Nanobody design against an MmcQ/YjbR family DNA-binding protein

The surface covered by the nanobody spanned several strands and the neighbouring loops and helices, with exposed aromatic rings lying among lysines and arginines. It belongs to an MmcQ/YjbR family DNA-binding protein from Rhizobiaceae, and the sequence here may be just one domain. All structures and binding effects below were predicted by computer, and none is an experimental finding.

Target sequence: MRTEDLEKRALGLPGAVESAHFGKRDFRVGNRIFMSLPEAGRAVVKFTPDQQKLFLETEPGVCAAVPGGWGLKGWTSVYFADADEDIIGHVMDTAWRNVAPKTLIKTTAGD

Starting nanobody: QVQLVESGGGLVQAGGSLRLSCAVSGRTFSKYPMGWFRQAPGKEREFVAGISWSGRETYVADSAKGRFTISRDNAKNSVYLQMDSLKPEDTALYYCAAAEGEMFAGILNPDEYDYWGQGTQVTVSS

Folding the sequences together gives this model.
Amino acid sequence: MRTEDLEKRALGLPGAVESAHFGKRDFRVGNRIFMSLPEAGRAVVKFTPDQQKLFLETEPGVCAAVPGGWGLKGWTSVYFADADEDIIGHVMDTAWRNVAPKTLIKTTAGD
Amino acid sequence: QVQLVESGGGLVQAGGSLRLSCAVSGRTFSKYPMGWFRQAPGKEREFVAGISWSGRETYVADSAKGRFTISRDNAKNSVYLQMDSLKPEDTALYYCAAAEGEMFAGILNPDEYDYWGQGTQVTVSS
Repeated sequence: MRTEDLEKRALGLPGAVESAHFGKRDFRVGNRIFMSLPEAGRAVVKFTPDQQKLFLETEPGVCAAVPGGWGLKGWTSVYFADADEDIIGHVMDTAWRNVAPKTLIKTTAGD
Repeated sequence: QVQLVESGGGLVQAGGSLRLSCAVSGRTFSKYPMGWFRQAPGKEREFVAGISWSGRETYVADSAKGRFTISRDNAKNSVYLQMDSLKPEDTALYYCAAAEGEMFAGILNPDEYDYWGQGTQVTVSS
């Protein structure tokens, strides 16, 4: 999956906007970060610790915990370059739902 | 063990300035990235500014960019928010917050901060 495809999919999520912090690109909804792009081929997404555990078990070649305290809180590296687009889509939807406003989540519950 | 106490709030006229201080107690202050958040009545808590544990990297929300500056003094275990060119829209309860670990992934996200102060009120009159 190319970086431009990742970007298009992220910006297709309801209320998603692109910005940056400390010179690193990020994607936000409701003024919260759900994904960042610290370097080529690697995204960092907000999972809960339980979600992170599941993805590390089911997608060990794609997902890895971010080192240190942020990884313990569920922030997860996602190596998207050679990953299945459906898996990356699920990863993004999960991260987006973790930070999106409740009202916005309700409008996307069916789709 | 970590306690944060904000001070420096008050009533100020539009265009004025305030400097908020956050005194941090605890053993590992210099390892905590810090943030300032604010909450107006009926609104969600919103990010204002954040600073890395070393103090070398800062980020200020777009609504405050060019007007607010965050800084830290690790020798005094303190974090500061200098607020210039204040507007009535800046009226809120301002909170200092600390997170364990490096902050780059979730600097704007309140749920990522582990320790919070009780807040200091800033009121900007027109």

Numbering runs sequentially along each chain and follows no antibody scheme. Most starting contacts came from CDR3, which reached target His21 and Phe22, Arg32 and Ile33, and the region around Trp70 and Trp75. CDR2 helped cover Phe22, and framework Arg45 made a backbone hydrogen bond with target Arg32. Each design was built from and compared with the reference, meaning the best design so far. Changes always refer to the binder.

1. G101W and N109F came together in CDR3. Gly101 had grazed target Trp70, while Asn109 had rested against target Arg32 and hydrogen-bonded to the Ile33 backbone. When the binder underwent both changes, its complex was predicted to form less readily, so the starting design remained the reference. No reliable pose emerged. Phenylalanine cannot make a side-chain hydrogen bond and tryptophan needs far more room than glycine, so either could have been responsible.

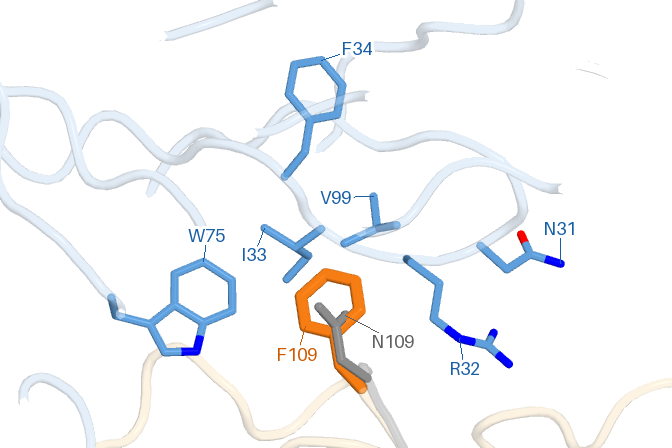
N109F near target Arg32 and Ile33, overlaid on the earlier pose, with the old side chain gray, the new one orange and target residues blue. Here and below, any dashes link polar atoms that lie close in one sampled model; some don't hold up in repeat predictions, and the text doesn't count them.

2. G101Y acted alone on the glycine at the edge of target Trp70. Under this change, predicted binding was worse, and it was dropped. The binder again could not be placed with confidence. A large ring at 101 was enough to do harm, perhaps because the loop needed glycine's small size or backbone freedom.

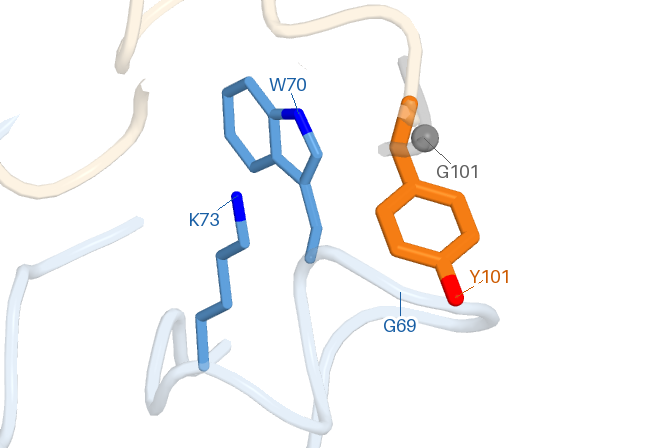
G101Y with target Gly69, Trp70 and Lys73.

3. F104Y and L108F altered CDR3 on either side of its 105 to 107 stretch. Phe104 had lain against target Phe22 and made a backbone hydrogen bond with His21, and Leu108 had touched target Arg28 and Ile33. With this pair, modelled binding weakened, and neither was kept. The pose was too uncertain to read. Both changes added bulk, so crowding was plausible, though at which position was unclear.

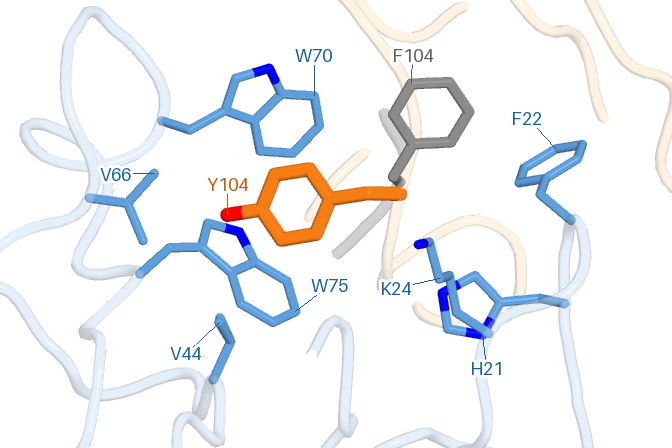
F104Y with target His21, Phe22 and nearby residues.

4. A105Y replaced a CDR3 alanine that had touched only target Trp75. Once the binder carried it, the complex was expected to form more readily, and this became the reference. Tyr105 nestled against target Val44, Val66, Trp70 and Trp75. Elsewhere, binder Asn109 gained contact with target Ile33, and binder Ala99 lost contact with Trp70. The ring probably filled a hydrophobic hollow that alanine's methyl group had left mostly empty.

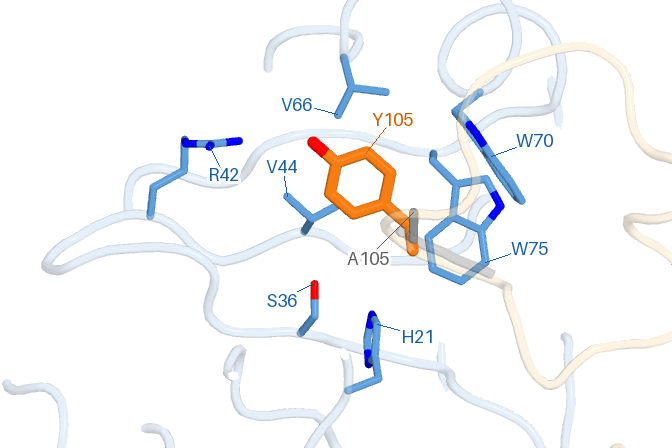
A105Y among target Val44, Val66, Trp70 and Trp75.

5. L108R changed the leucine lying against target Arg28 and Ile33. Under it, computed binding was worse, and leucine stayed. There was no dependable pose to inspect. A long, positive side chain beside Arg28 could have brought both repulsion and crowding, while offering Ile33 a poorer hydrophobic partner.

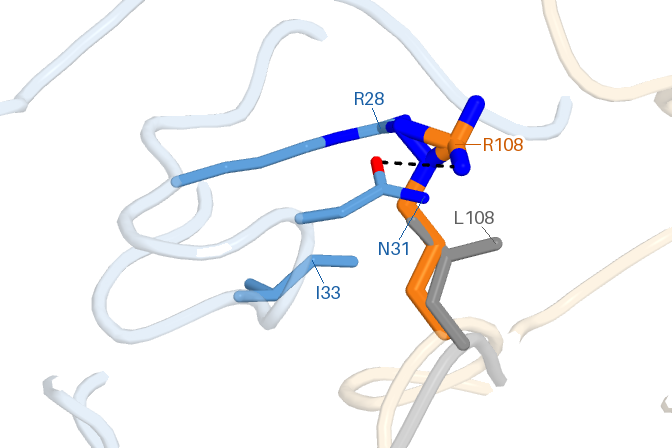
L108R with target Arg28, Asn31 and Ile33.

6. F104G removed the ring next to target Phe22, and P110E replaced a CDR3 proline resting on target Arg32. With the two together, predicted binding improved, and both entered the reference. Gly104 kept the backbone hydrogen bond with His21, while Glu110 only brushed Arg32 and formed no salt bridge. Binder Ser52 now met Phe22 and binder Ala99 returned to Trp70, although binder Glu112 lost its backbone bond with Lys73. Glycine may have let the loop settle more comfortably, but its effect was not isolated.

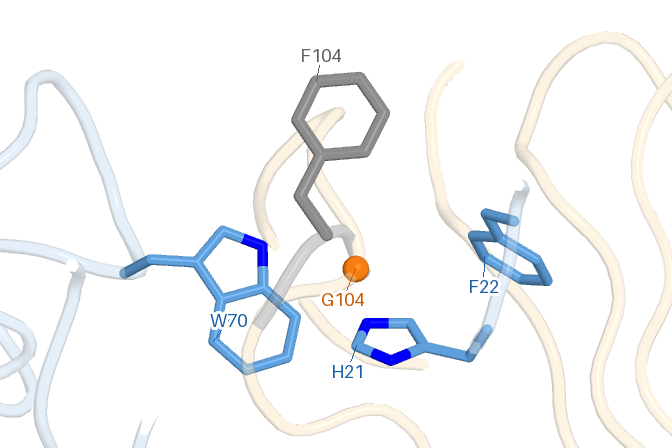
F104G with target His21, Phe22 and Trp70.

7. S52G trimmed the CDR2 serine touching target Phe22, and Y105F removed the hydroxyl from the ring lying among target Val44, Val66, Trp70 and Trp75. After these changes, the complex was predicted to form less readily, and both were discarded. Phe105 retained the tyrosine's neighbours, but Gly52 hardly reached Phe22. Backbone hydrogen bonding to target Lys73 also shifted from binder Glu100 to Glu112. Thinner coverage of Phe22 may have mattered, though a role for the hydroxyl could not be excluded.

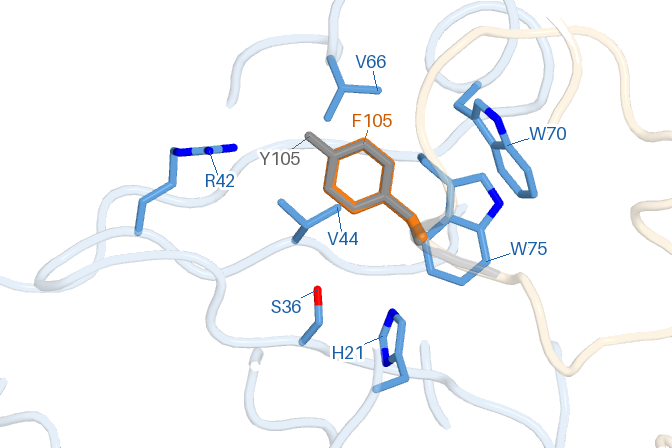
Y105F among target Val44, Val66, Trp70 and Trp75.

8. Y59W was paired with N109I. Tyr59, in CDR2, had contacted target His21 and Phe22 and hydrogen-bonded to Arg28. Asn109 had lain along target Arg32 and Ile33, bonding to the latter's backbone. Under this pair, modelled binding was far worse, and the reference stood. No trustworthy pose resulted. As in design 1, a hydrophobic residue at 109 gave up asparagine's hydrogen-bonding amide, but the larger ring at 59 was an equally possible cause.

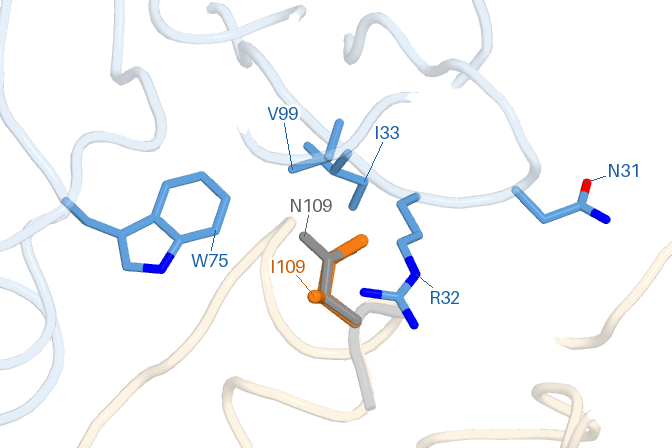
N109I near target Arg32 and Ile33, overlaid on the earlier pose.

9. I107F enlarged a CDR3 residue that had sat against target His21 and Phe22. With it, computed binding weakened, so isoleucine was retained. Phe107 kept those neighbours and reached Ile33, and binder Glu44 gained a salt bridge with target Arg32. However, binder Ser52 left Phe22, binder Ala99 left Trp70, and binder Glu100 lost its backbone bond with Lys73. The ring seemed to gain its extra reach by disturbing the fit elsewhere.

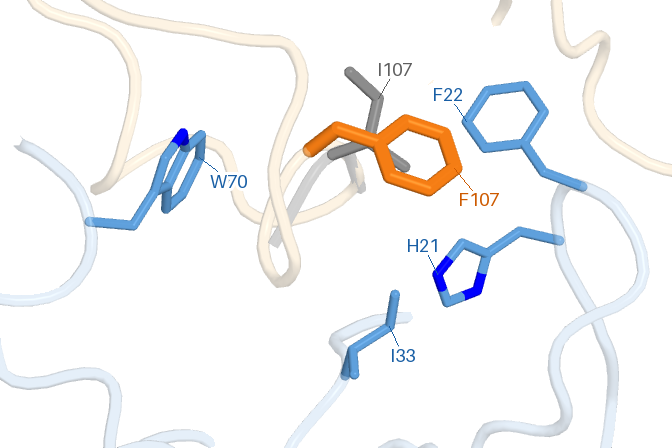
I107F with target His21, Phe22 and Ile33.

10. Y59S shortened the tyrosine that touched target His21, Phe22 and Arg28. E112Q neutralized a CDR3 glutamate that had formed a salt bridge with target Lys46, touched Trp70 and Trp75, and hydrogen-bonded to Trp75. When the binder took both, its complex was expected to form more readily, making this the reference. Ser59 still touched His21 and Phe22 but lost the Arg28 bond. Gln112 lay against Lys46 and Trp75, kept the Trp75 hydrogen bond and made a backbone bond with Lys73. The salt bridge and the Arg28 bond were thus dispensable in this combination, although the contacts did not clearly explain the gain.

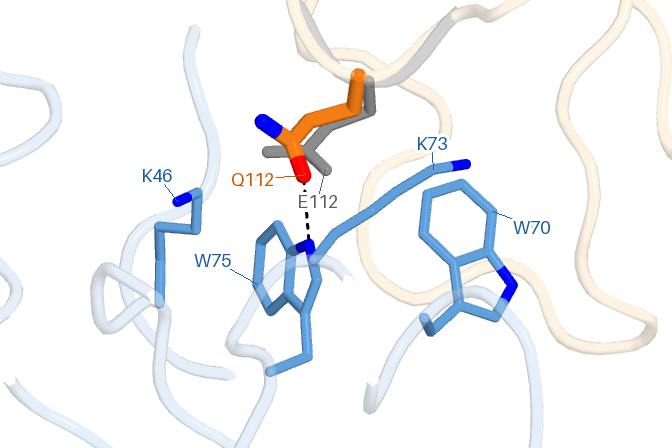
E112Q with target Lys46, Trp70, Lys73 and Trp75.

11. E100T changed a CDR3 glutamate whose link to the target was a backbone hydrogen bond with Lys73. Under this change, predicted binding was worse, and it was set aside. Thr100 kept the same bond, so the contacts offered no explanation. Losing a negative charge near the lysine, or adding a branched side chain to the loop, might have contributed.

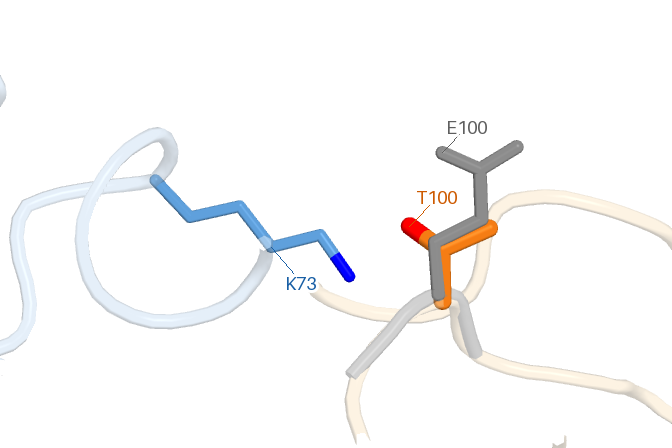
E100T beside target Lys73.

12. G104A and G106M replaced the glycines flanking Tyr105. Gly104 had made the backbone bond with target His21, and Gly106 had only skimmed target Trp70 and Trp75. With both changes, modelled binding weakened sharply, and the glycines stayed. Met106 reached target Ile33, Ser36, Val44, Val45 and Trp75, while Ala104 touched Phe22 but lost the His21 bond. Binder Met103 lost its backbone bond with Trp70, and binder Gln112 lost both its Lys46 contact and its Trp75 hydrogen bond. The added side chains probably forced the loop out of its hydrogen-bonding arrangement.

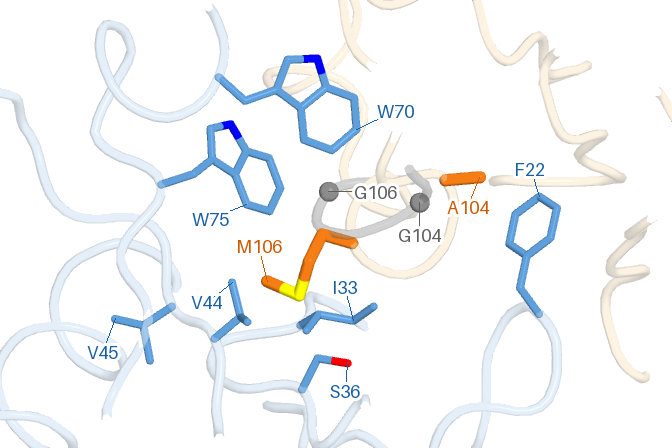
G106M and G104A with target Phe22, Ile33, Val44 and Trp75.

13. G101Q added a side chain at the fringe of target Gly69 and Trp70, and Y105K replaced the ring among target Val44, Val66, Trp70 and Trp75. After both, the complex was predicted to form much less readily, and neither was adopted. The binder's position could not be established. Lysine would be a poor occupant of a hydrophobic hollow, and Gly101 had already proved sensitive, so both may have hurt.

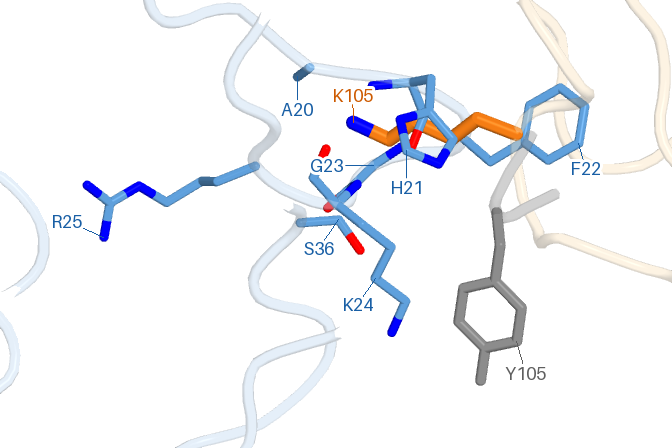
Y105K overlaid on the earlier pose, with target His21, Phe22 and Lys24.

14. P33T altered a CDR1 proline that had only just reached target Trp70. Under this change, computed binding was better, and it joined the reference. Thr33 made fuller contact with Trp70, and binder Gln112 came against target Lys73. Threonine's short branch, or release from proline's rigid backbone, probably allowed a closer fit to the indole ring.

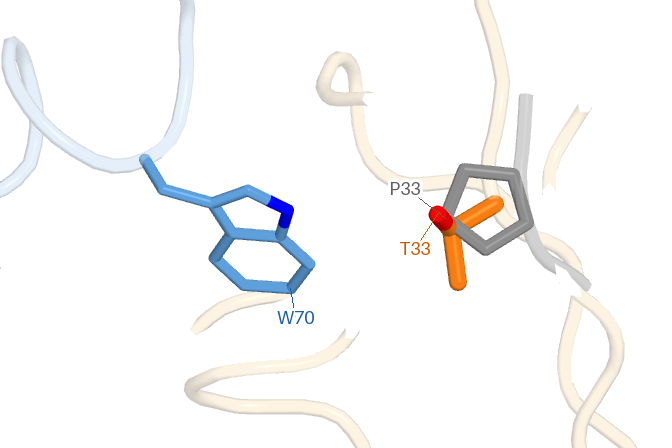
P33T beside target Trp70.

15. G104V and Y105V put adjacent valines in place of the glycine bonded to target His21 and the tyrosine in the hollow. With these, predicted binding weakened greatly, and the reference was unchanged. Val104 kept the His21 bond, but Val105 touched only target Val44 and Trp75, missing Val66 and Trp70. Other CDR3 residues picked up Trp70, while binder Thr33, Ser52 and Ser59 lost their contacts with Trp70, Phe22 and His21, respectively. Valine looked too short to fill the hollow, and the neighbouring branched residues may also have reshaped the loop.

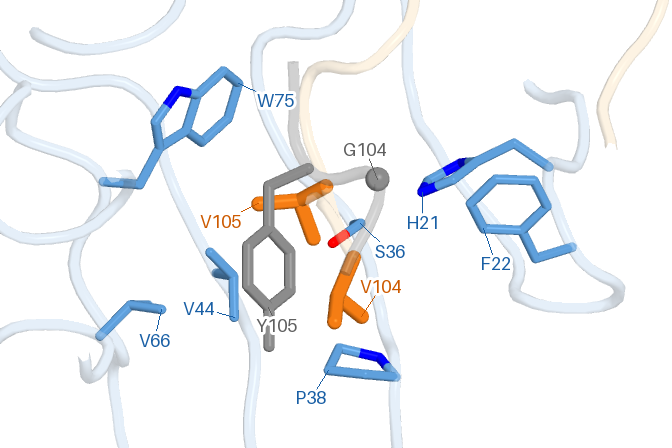
Y105V and G104V with target His21, Val44, Val66 and Trp75.

16. L108A shortened the leucine against target Arg28 and Ile33, and E110P restored the original proline where glutamate had made slight contact with target Arg32. With the binder changed this way, its complex was expected to form more readily, and both were carried forward. Ala108 touched Ile33 but no longer Arg28, Pro110 rested on Arg32 again, and binder Asn109 gained contact with Ile33. A preference for less bulk at 108 would fit designs 3 and 5, although proline's contact and stiffness could also explain the gain.

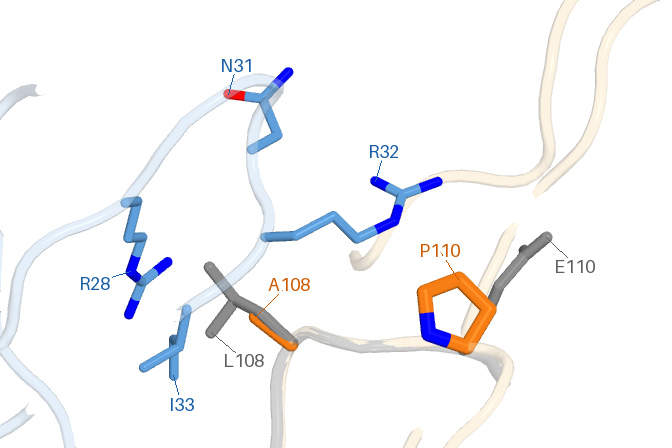
L108A and E110P with target Arg28, Arg32 and Ile33.

17. Y105R and Q112R replaced the tyrosine in the hollow and the glutamine that touched target Lys46 and hydrogen-bonded to Trp75. Under this pair, modelled binding was far worse, and both were rejected. No credible pose was found. The likely problems were a charge in a hydrophobic site and another beside Lys46, but their effects could not be separated.

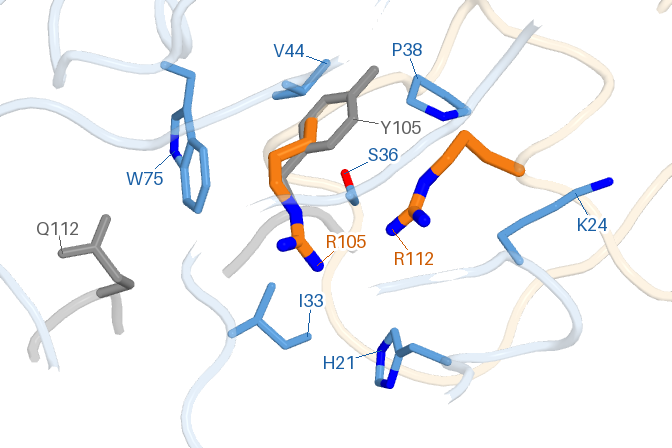
Y105R and Q112R with target His21, Ile33, Val44 and Trp75.

18. A99Y and G106F introduced rings into CDR3, where Ala99 had touched target Trp70 and Gly106 had grazed Trp70 and Trp75. With both, predicted binding weakened markedly, and neither was kept. The pose was again uncertain. Together with design 12, this suggested little tolerance for bulk at 106, though that position was never changed alone.

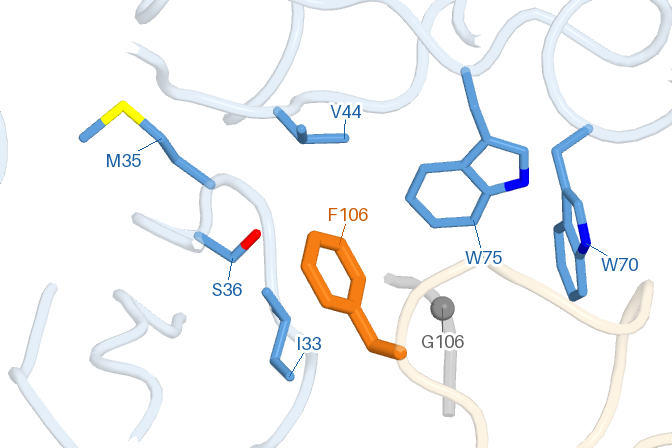
G106F with target Ile33, Val44, Trp70 and Trp75.

The best overall was design 16, which differed from the start by P33T, Y59S, F104G, A105Y, L108A and E112Q. It was predicted to bind far better than the starting nanobody, and its interface was modelled with confidence.

Final nanobody: QVQLVESGGGLVQAGGSLRLSCAVSGRTFSKYTMGWFRQAPGKEREFVAGISWSGRETSVADSAKGRFTISRDNAKNSVYLQMDSLKPEDTALYYCAAAEGEMGYGIANPDQYDYWGQGTQVTVSS

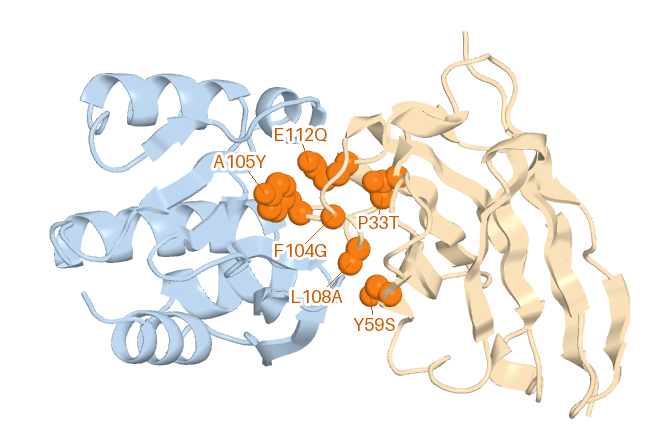
The whole final complex, with the target pale blue, the binder pale orange and side chains that differ from the start as orange spheres.

For this target, the predictions favored a tyrosine at binder position 105, filling the hollow lined by target Val44, Val66, Trp70 and Trp75, and a threonine at binder position 33 against Trp70. These were the gains traced to single changes. Around the tyrosine they favored a compact loop, with glycines at 101, 104 and 106, Ala99 against target Trp70, and backbone hydrogen bonds from Met103 to Trp70 and from Gly104 to His21.

Elsewhere they favored modest side chains. Binder Ser52, Glu57, Ser59 and Ile107 covered target Phe22, with the last two also reaching His21. Binder Ala108, Asn109 and Pro110 followed target Arg32 and Ile33, with asparagine bonding to the backbone. Binder Gln112 supplied a neutral hydrogen-bonding partner for target Trp75. Most of these preferences rested on paired changes or untested positions, so they were less certain.

The best model also had salt bridges from binder Glu44 to target Arg32 and from binder Asp114 to target Lys73, and Glu100 was preferred over threonine. The predictions argued against rings at 101 or 107 and arginine at 108, and more tentatively against bulk at 106, hydrophobic residues at 109 and positive charge at 105 or 112. Extra contacts were no guarantee of better predicted binding when they displaced existing ones.